Designing a minibinder against the YadV chaperone

This site on YadV, a putative fimbrial chaperone from Citrobacter freundii, mixes exposed aromatic and aliphatic side chains with charges, hydroxyls and open backbone groups. A binder has to cover the greasy patches while replacing the water that their polar neighbours lose.

Target sequence: MFYRPSGLTDIASDAPKKLQWQLRNKNGQAVVHVINPTGYFVSFNSISAIVGGKKYNIKNSMIAPKSEFELSVAGLNGSPGKATIDYIAISDFGGPINGKVEI

Starting binder, 94 residues: SASVEVQRAKYEGVSALGVRIEDPRGNVYIIKVYSRGDKVRAEVHVNGRYIPVSISASQAKRLAEALLRRAEEKGRPLTLEDALEVVREFLRSQ

Predicted complex (target, then binder):
């Protein structure tokens, strides 16, 4: 997919906001499943999970277009009921984008 | 410590190649290449700042290799200025 900057309002900078996040439990370990339905790479400067007021850092990564990724949340065990994902992302042609997603 | 990620995707006739390098100081260097047929678009980002370039997929691979090679030569993680030097040298050699 090719970015065309002239006249387009749907741009790569919106790609981080289109990511789909799910919290899963895998053999007692909390994991975060991420789906990128866009045609753009999304890279992260930071990702954190906030559970019960405690912050867990997630290894920074990049997610390819039309791809899924699973991120381990080191130190978070059990089946958390809710989590907030707090991230700073970098998308094509855009600067850093702050995002917060309750899952 | 430094990390290097290489990811590929193929969809709707597009081949996508991404390289993400993080140095121990937390600087992030990103090369993204999207190609369809003979059309290629590449982007270089340093710490979230877009650096406009237009290069082939093979050029993008060579640039990523040059960055890794420079880190090896320096014997230390690359600074932002080091990475920019590599990019400038690469662009001049094209």
């Amino acid at each position: 997919m090719f970015y065309r900057p002239s006249g387009l309002t749907d741009i790569a900078s919106d790609a981080p906001k289109k990511l789909q996040w799910q919290l899963r439990n895998k053999n007692g370990q909390a994991v975060v499943h991420v789906i990128n339905p866009t045609g753009y790479f999304v890279s992260f400067n930071s990702i954190s999970a906030i559970v019960g007021g405690k912050k867990y850092n997630i290894k920074n990564s990049m997610i390819a277009p039309k791809s899924e990724f699973e991120l381990s949340v080191a130190g978070l065990n059990g089946s958390p009921g809710k989590a907030t994902i707090d991230y700073i992302a970098i998308s094509d042609f855009g600067g850093p984008i702050n995002g917060k997603v309750e899952i | 410590s430094a990390s290097v990620e290489v990811q590929r995707a193929k969809y709707e006739g597009v081949s996508a190649l991404g390289v993400r390098i993080e140095d121990p100081r937390g600087n992030v260097y990103i090369i993204k290449v999207y190609s369809r047929g003979d059309k290629v678009r590449a982007e270089v980002h340093v710490n979230g700042r877009y650096i406009p370039v237009s290069i082939s997929a093979s050029q993008a691979k060579r640039l990523a290799e040059a960055l890794l090679r420079r880190a090896e030569e320096k014997g230390r993680p690359l600074t932002l200025e080091d990475a920019l030097e590599v990019v400038r040298e690469f662009l001049r050699s094209q």

All structures and binding outcomes here are computed predictions, not measurements.

The binder lays a five-stranded sheet across target Phe41, Met62, Pro65, Asp92 and Phe93. Residues belong to the binder unless marked as the target's. Each trial modifies the running best, and its substitutions are carried forward only where stated.

Trial 1, Y11L+A16I+Y50I, changes Tyr11, which hydrogen-bonds to the target's Gly39 backbone, Ala16, against target Phe41 and Pro65, and Tyr50, against target Phe93. The predicted loss is large. No reliable pose emerges, so lost aromatic contacts and crowding at position 16 are only possible explanations.

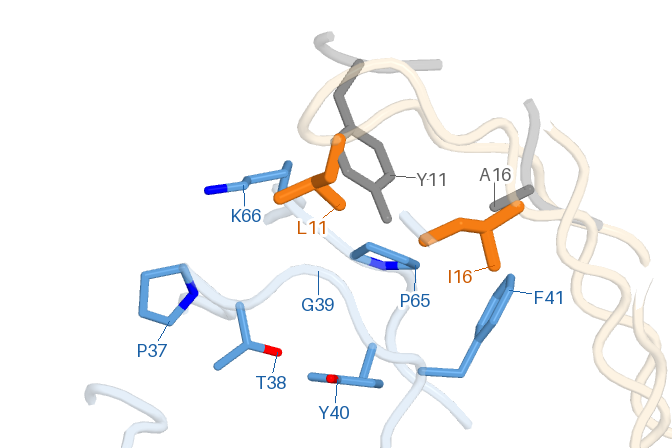
Y11L+A16I laid onto the earlier pose near target Gly39, Phe41 and Pro65, with old side chains gray, new ones orange and target residues blue. Here and below, any dashes link polar atoms that lie close in one sampled model; the text goes by what most predictions agree on, which may be fewer bonds.

Trial 2 is I21A+V28P+H45Q. Ile21 has no steady contact, Val28 grazes target Asn45, and His45 rests on target Ile90 and Asp92. The set is predicted to improve binding and is carried forward. Gln45, on strand 4, still meets target Ile90 and adds hydrogen bonds to the target's Ser43 and Ser91 backbone. Its amide may suit this polar spot, although the trial does not isolate it.

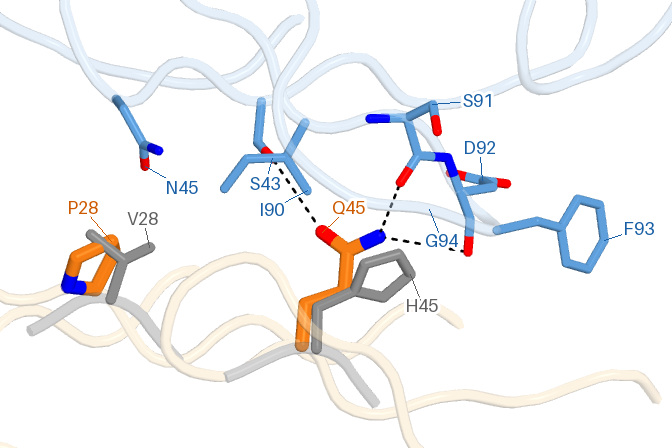
H45Q+V28P with target Ser43, Asn45, Ile90 and Ser91.

Trial 3, G18H+R36K+K39E, alters Gly18, close to target Phe41 and Met62, and two residues touching target Tyr3. It is far inferior by the score. The binder cannot be placed with confidence, perhaps because strand 2 has no room for a ring at position 18, or because of the charge reversal.

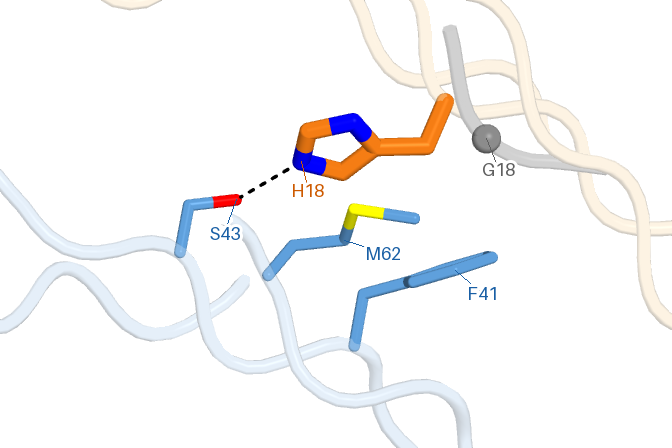
G18H with target Phe41, Ser43 and Met62.

Trial 4 makes A9L+Y34F+R41L. Ala9 touches target Pro65, Tyr34 hydrogen-bonds to the target's Asp92 and Phe41 backbone, and Arg41 forms a salt bridge with that same aspartate. The substitutions are predicted to impair binding severely. There is no dependable pose, but removing two partners of target Asp92 is a plausible cause.

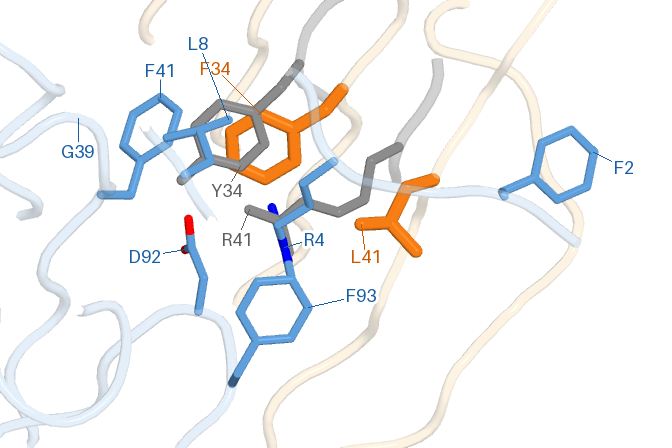
Y34F+R41L with target Phe41, Asp92 and Phe93.

In trial 5, Y29M+K39E, only Lys39 starts with a steady contact, to target Tyr3. A large predicted loss follows. Neither new residue engages the target, and Arg41 leaves target Phe93. The charge reversal, shared with trial 3, is suspect, though Tyr29 may support the fold.

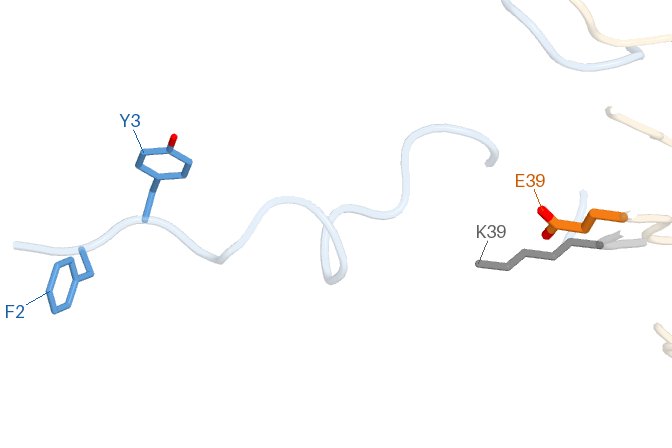
K39E with target Phe2 and Tyr3.

Trial 6, P28S+R36L+Q45E, replaces the proline near target Asn45, the arginine on target Tyr3 and the glutamine bonded to target Ser43 and Ser91. By the score it is far inferior. Leu36 leaves target Tyr3, while Glu45 loses both hydrogen bonds and sits near target Asp92, where repulsion is likely.

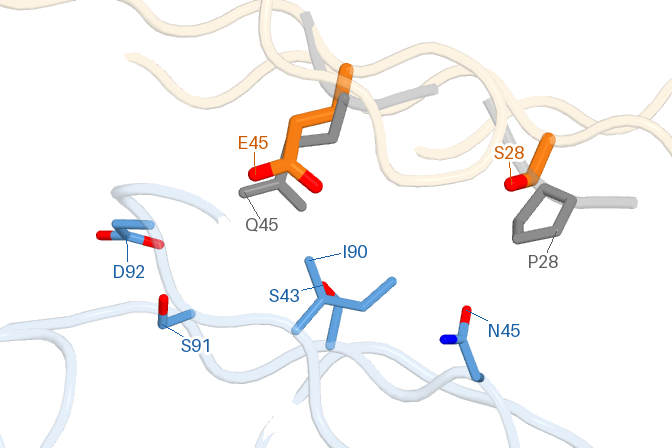
Q45E+P28S with target Ser43, Asn45 and Asp92.

Trial 7 is V19A+P28V+A71Q. Val19 and Pro28 lightly brush target Met62 and Asn45, respectively, and Ala71 lies in a helix without steady contact. Binding is predicted to be greatly impaired. The new residues gain nothing, and packing on target Ser61, Pro65 and Phe93 is lost elsewhere. Local contacts do not explain the result.

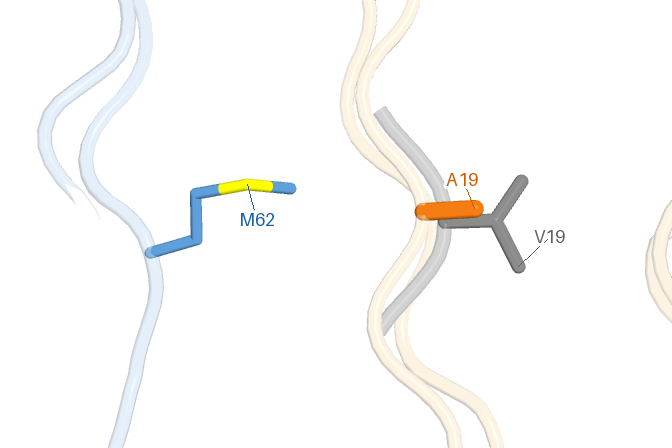
V19A with target Met62.

Trial 8, R20M+I30Y, changes Arg20, which hydrogen-bonds to the backbone of target Phe44 and Ser61, and Ile30, which hardly reaches target Ser43 and Met62. The pair gives a predicted gain and joins the running best. Tyr30 takes over both hydrogen bonds from strand 3 and lies against target Ser43, Met62 and Ile90, while Met20 covers target Asn60 and Ser61. The two may cooperate, with methionine making room for a ring that both buries surface and satisfies backbone groups.

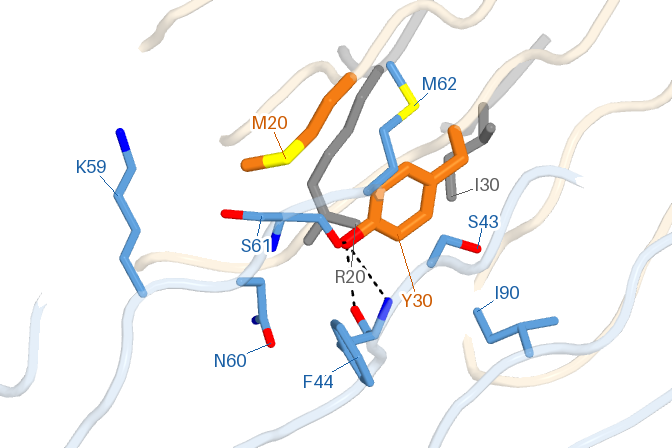
R20M+I30Y with target Phe44, Ser61, Met62 and Ile90.

Trial 9, E5G+E43D, replaces Glu5, salt-bridged to target Lys59, and Glu43, which lies near target Asp92 and bonds to the target's Phe93 backbone. Predicted binding is about unchanged. The bridge and hydrogen bond disappear while the like-charge pairing remains, suggesting that neither bond is essential.

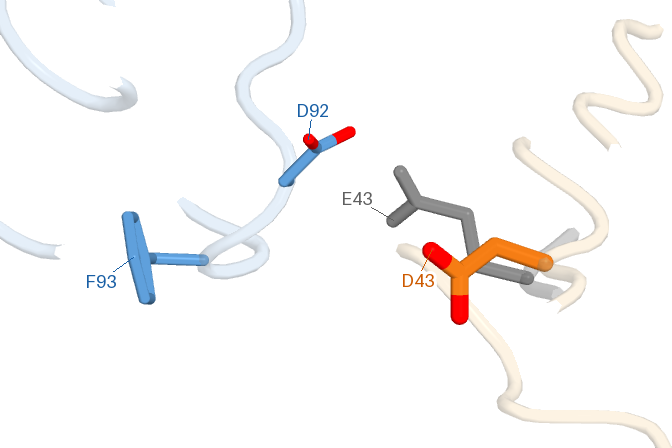
E43D with target Asp92 and Phe93.

Trial 10 makes L17W+V40H, where Leu17 skims target Phe41 and Val40 has no steady partner. The variant is roughly level by the score. Neither larger side chain adds a contact, which probably accounts for the indifference.

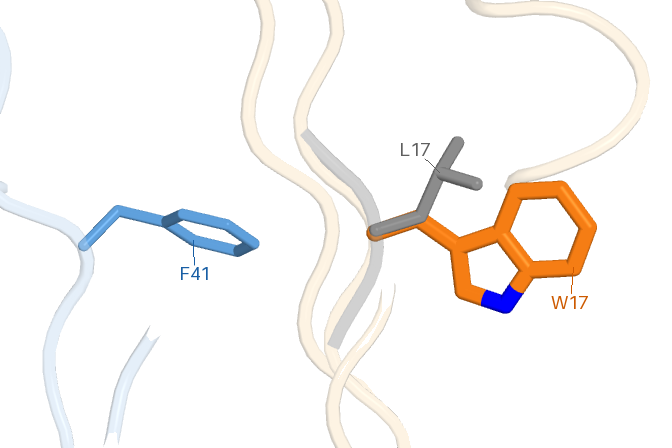
L17W with target Phe41.

Trial 11 is K32M+A42W+G48V. Lys32 lies on target Phe41, hydrogen-bonds to target Ser43 and pairs with target Asp92; the other two make only glancing contacts. The result is a large predicted loss. Val48 reaches target Asn45 and Pro96, but Trp42 has no steady contact, Met32 keeps only target Phe41, and Tyr34 releases target Asp92. Disruption of this polar network is a likely contributor.

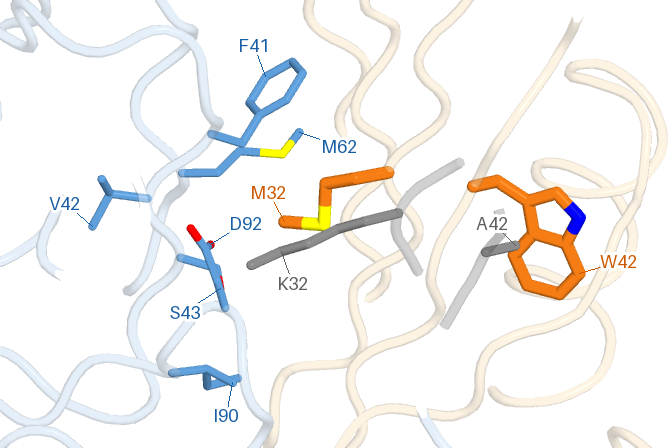
K32M+A42W with target Phe41, Ser43 and Asp92.

Trial 12, G18M+Y50L+P52L, changes the glycine near target Phe41, the tyrosine on target Phe93 and Gly94, and a strand 5 proline outside the interface. It ranks far inferior by the score. No trustworthy pose forms. As in trials 1 and 3, a missing ring at position 50 or bulk at position 18 may be responsible.

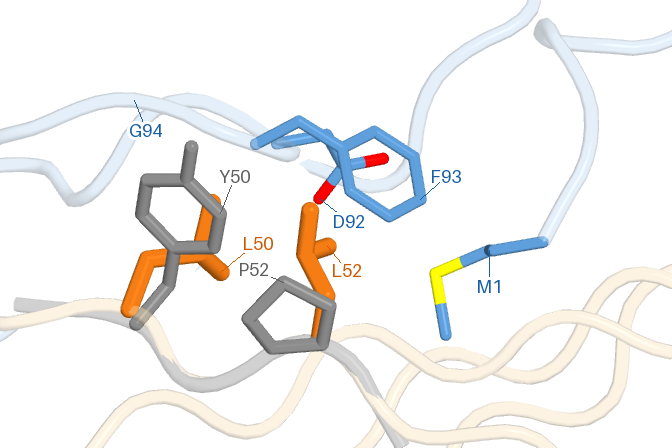
Y50L+P52L laid onto the earlier pose near target Phe93 and Gly94.

Trial 13, Y30E+Y50E, exchanges the rings lying on target Met62 and Phe93 for acids. It is predicted to impair binding sharply. Glu30 bonds to target Ser43 but lacks the tyrosine's backbone hydrogen bonds, and Glu50 scarcely reaches target Phe93. Carboxylates are costly to strip of water and probably cover these patches poorly.

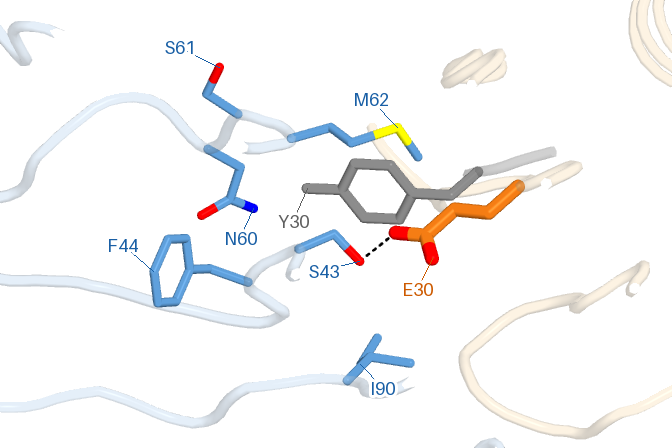
Y30E with target Ser43, Phe44, Ser61 and Met62.

Trial 14, E5G+R8G, removes two strand 1 side chains, one paired with target Lys59 and one grazing target Ala64. The predicted loss is large, and the binder adopts a different pose. Since E5G is tolerated in trial 9, R8G or the two glycines together may loosen the strand.

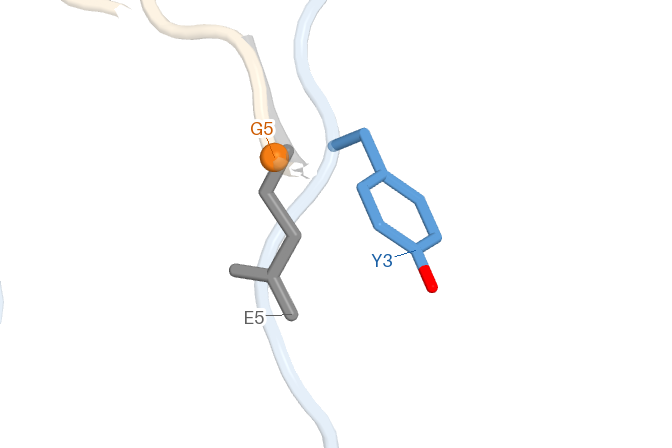
E5G near target Tyr3, with the old binder laid onto the new pose.

Trial 15, G18R+Y34H+E43F, alters Gly18 and Tyr34, both by target Phe41, and Glu43, beside target Asp92 and Phe93. The variant is far inferior by the score. Its placement is uncertain, so contacts offer no explanation, but the result resembles earlier trials involving positions 18 and 34.

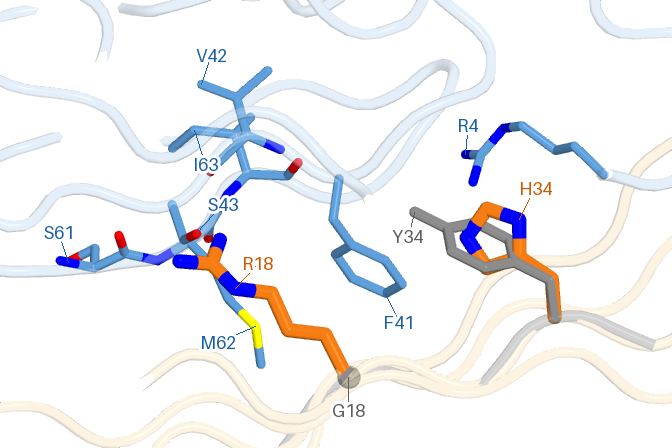
Y34H+G18R laid onto the earlier pose near target Phe41 and Met62.

Trial 16 is E12K+R49Y. Glu12, in a loop, brushes target Ser6 and Lys66, and Arg49 has no steady contact. Little changes in predicted binding. Tyr49 reaches target Pro96, while Gln7 and Tyr11 each lose a hydrogen bond to the target's backbone, so the effects may cancel.

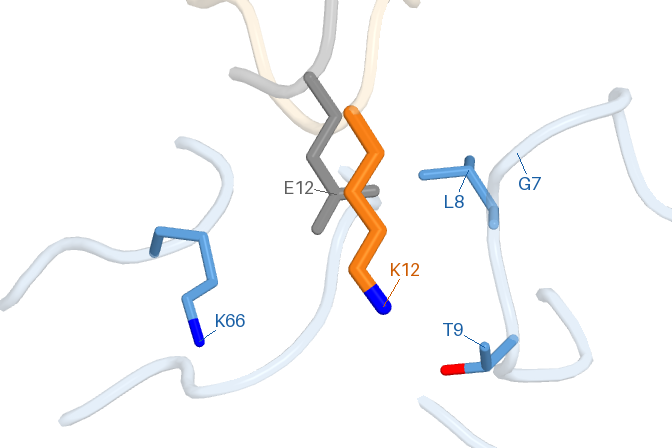
E12K with target Gly7, Thr9 and Lys66.

Trial 17 makes E22H alone, replacing a strand 2 glutamate salt-bridged to target Lys59. It is superior by the score and is carried forward. His22 lies against that lysine and hydrogen-bonds to the target's Asn60 backbone, while Met20 and Lys32 gain contact with target Met62. This closer fit seems to outweigh the salt bridge and the few contacts lost elsewhere.

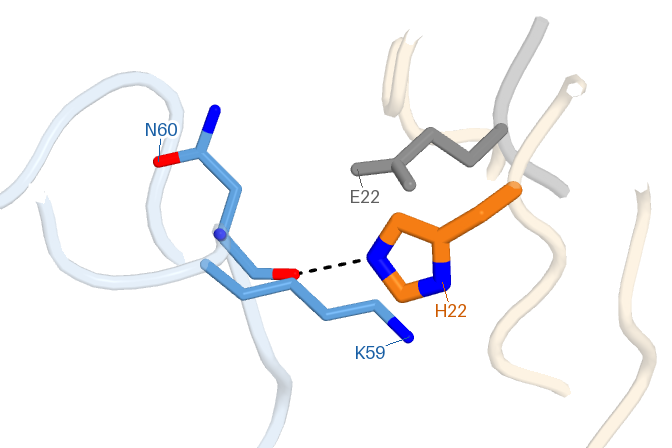
E22H with target Lys59 and Asn60.

Trial 18, Q45M, replaces only the glutamine that touches target Ile90 and bonds to target Ser43 and Ser91. It is predicted to impair binding. Met45 preserves the packing but neither hydrogen bond, and Tyr30 loses target Phe44. The amide therefore appears to supply something that size alone cannot.

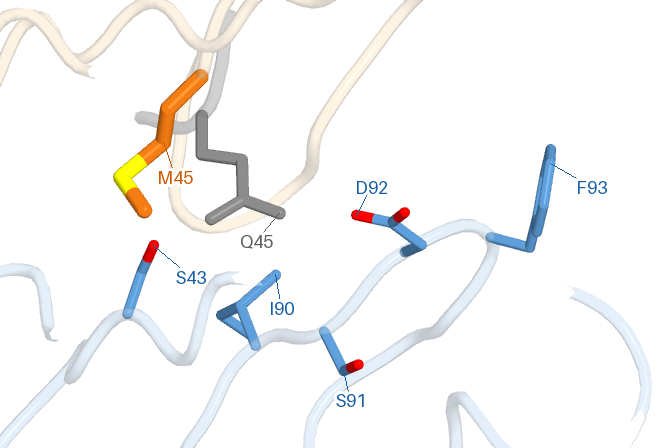
Q45M with target Ser43, Ile90 and Ser91.

Trial 19, V40E+Q45N, changes the noncontacting Val40 and shortens the same glutamine. By the score it is about equal to the running best. Glu40 just reaches target Met1, and Asn45 retains target Ile90 and the bond to target Ser43, suggesting that the bond to target Ser91 is dispensable.

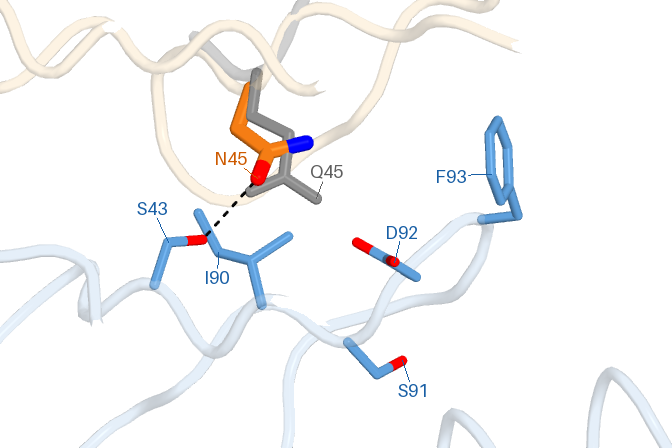
Q45N with target Ser43, Ile90 and Ser91.

The best design overall comes from trial 17 and carries R20M+I21A+E22H+V28P+I30Y+H45Q. It shows a large predicted gain over the start, with a confidently modelled interface.

Final sequence: SASVEVQRAKYEGVSALGVMAHDPRGNPYYIKVYSRGDKVRAEVQVNGRYIPVSISASQAKRLAEALLRRAEEKGRPLTLEDALEVVREFLRSQ

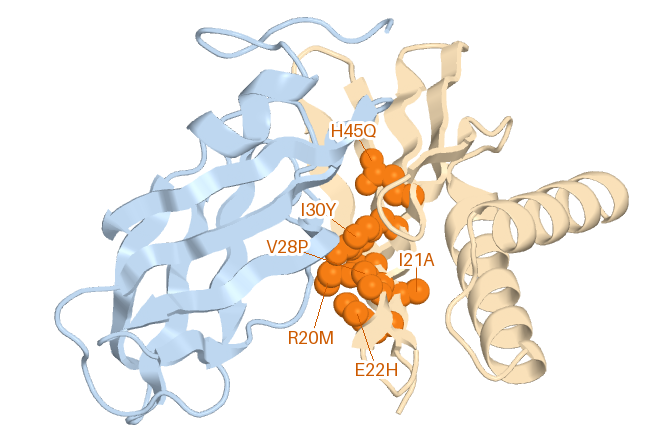
The final complex, with the target pale blue, the binder pale orange and side chains that differ from the start as orange spheres.

The predictions favor a sheet whose central side chains combine packing with hydrogen bonding. Tyr30, accompanied by Met20, covers target Met62 and satisfies the backbone of target Phe44 and Ser61. Lys32 and Tyr34 cover target Phe41 and give target Asp92 polar partners. The clearest evidence, from single substitutions, favors histidine over glutamate at position 22 and glutamine over methionine at position 45, where asparagine also appears to serve. At the edges, the favored designs keep Tyr11 on target Pro65, Tyr50 on target Phe93, and basic residues at positions 36, 39 and 41 near the target's N-terminal aromatics.

The predictions disfavor bulk at Gly18, acids at positions 30, 39, 45 and 50, removal of the polar groups of Lys32 or Tyr34, replacement of Pro28, and paired glycines in strand 1. These cautions all come from combined substitutions, so the cost of each one alone remains uncertain.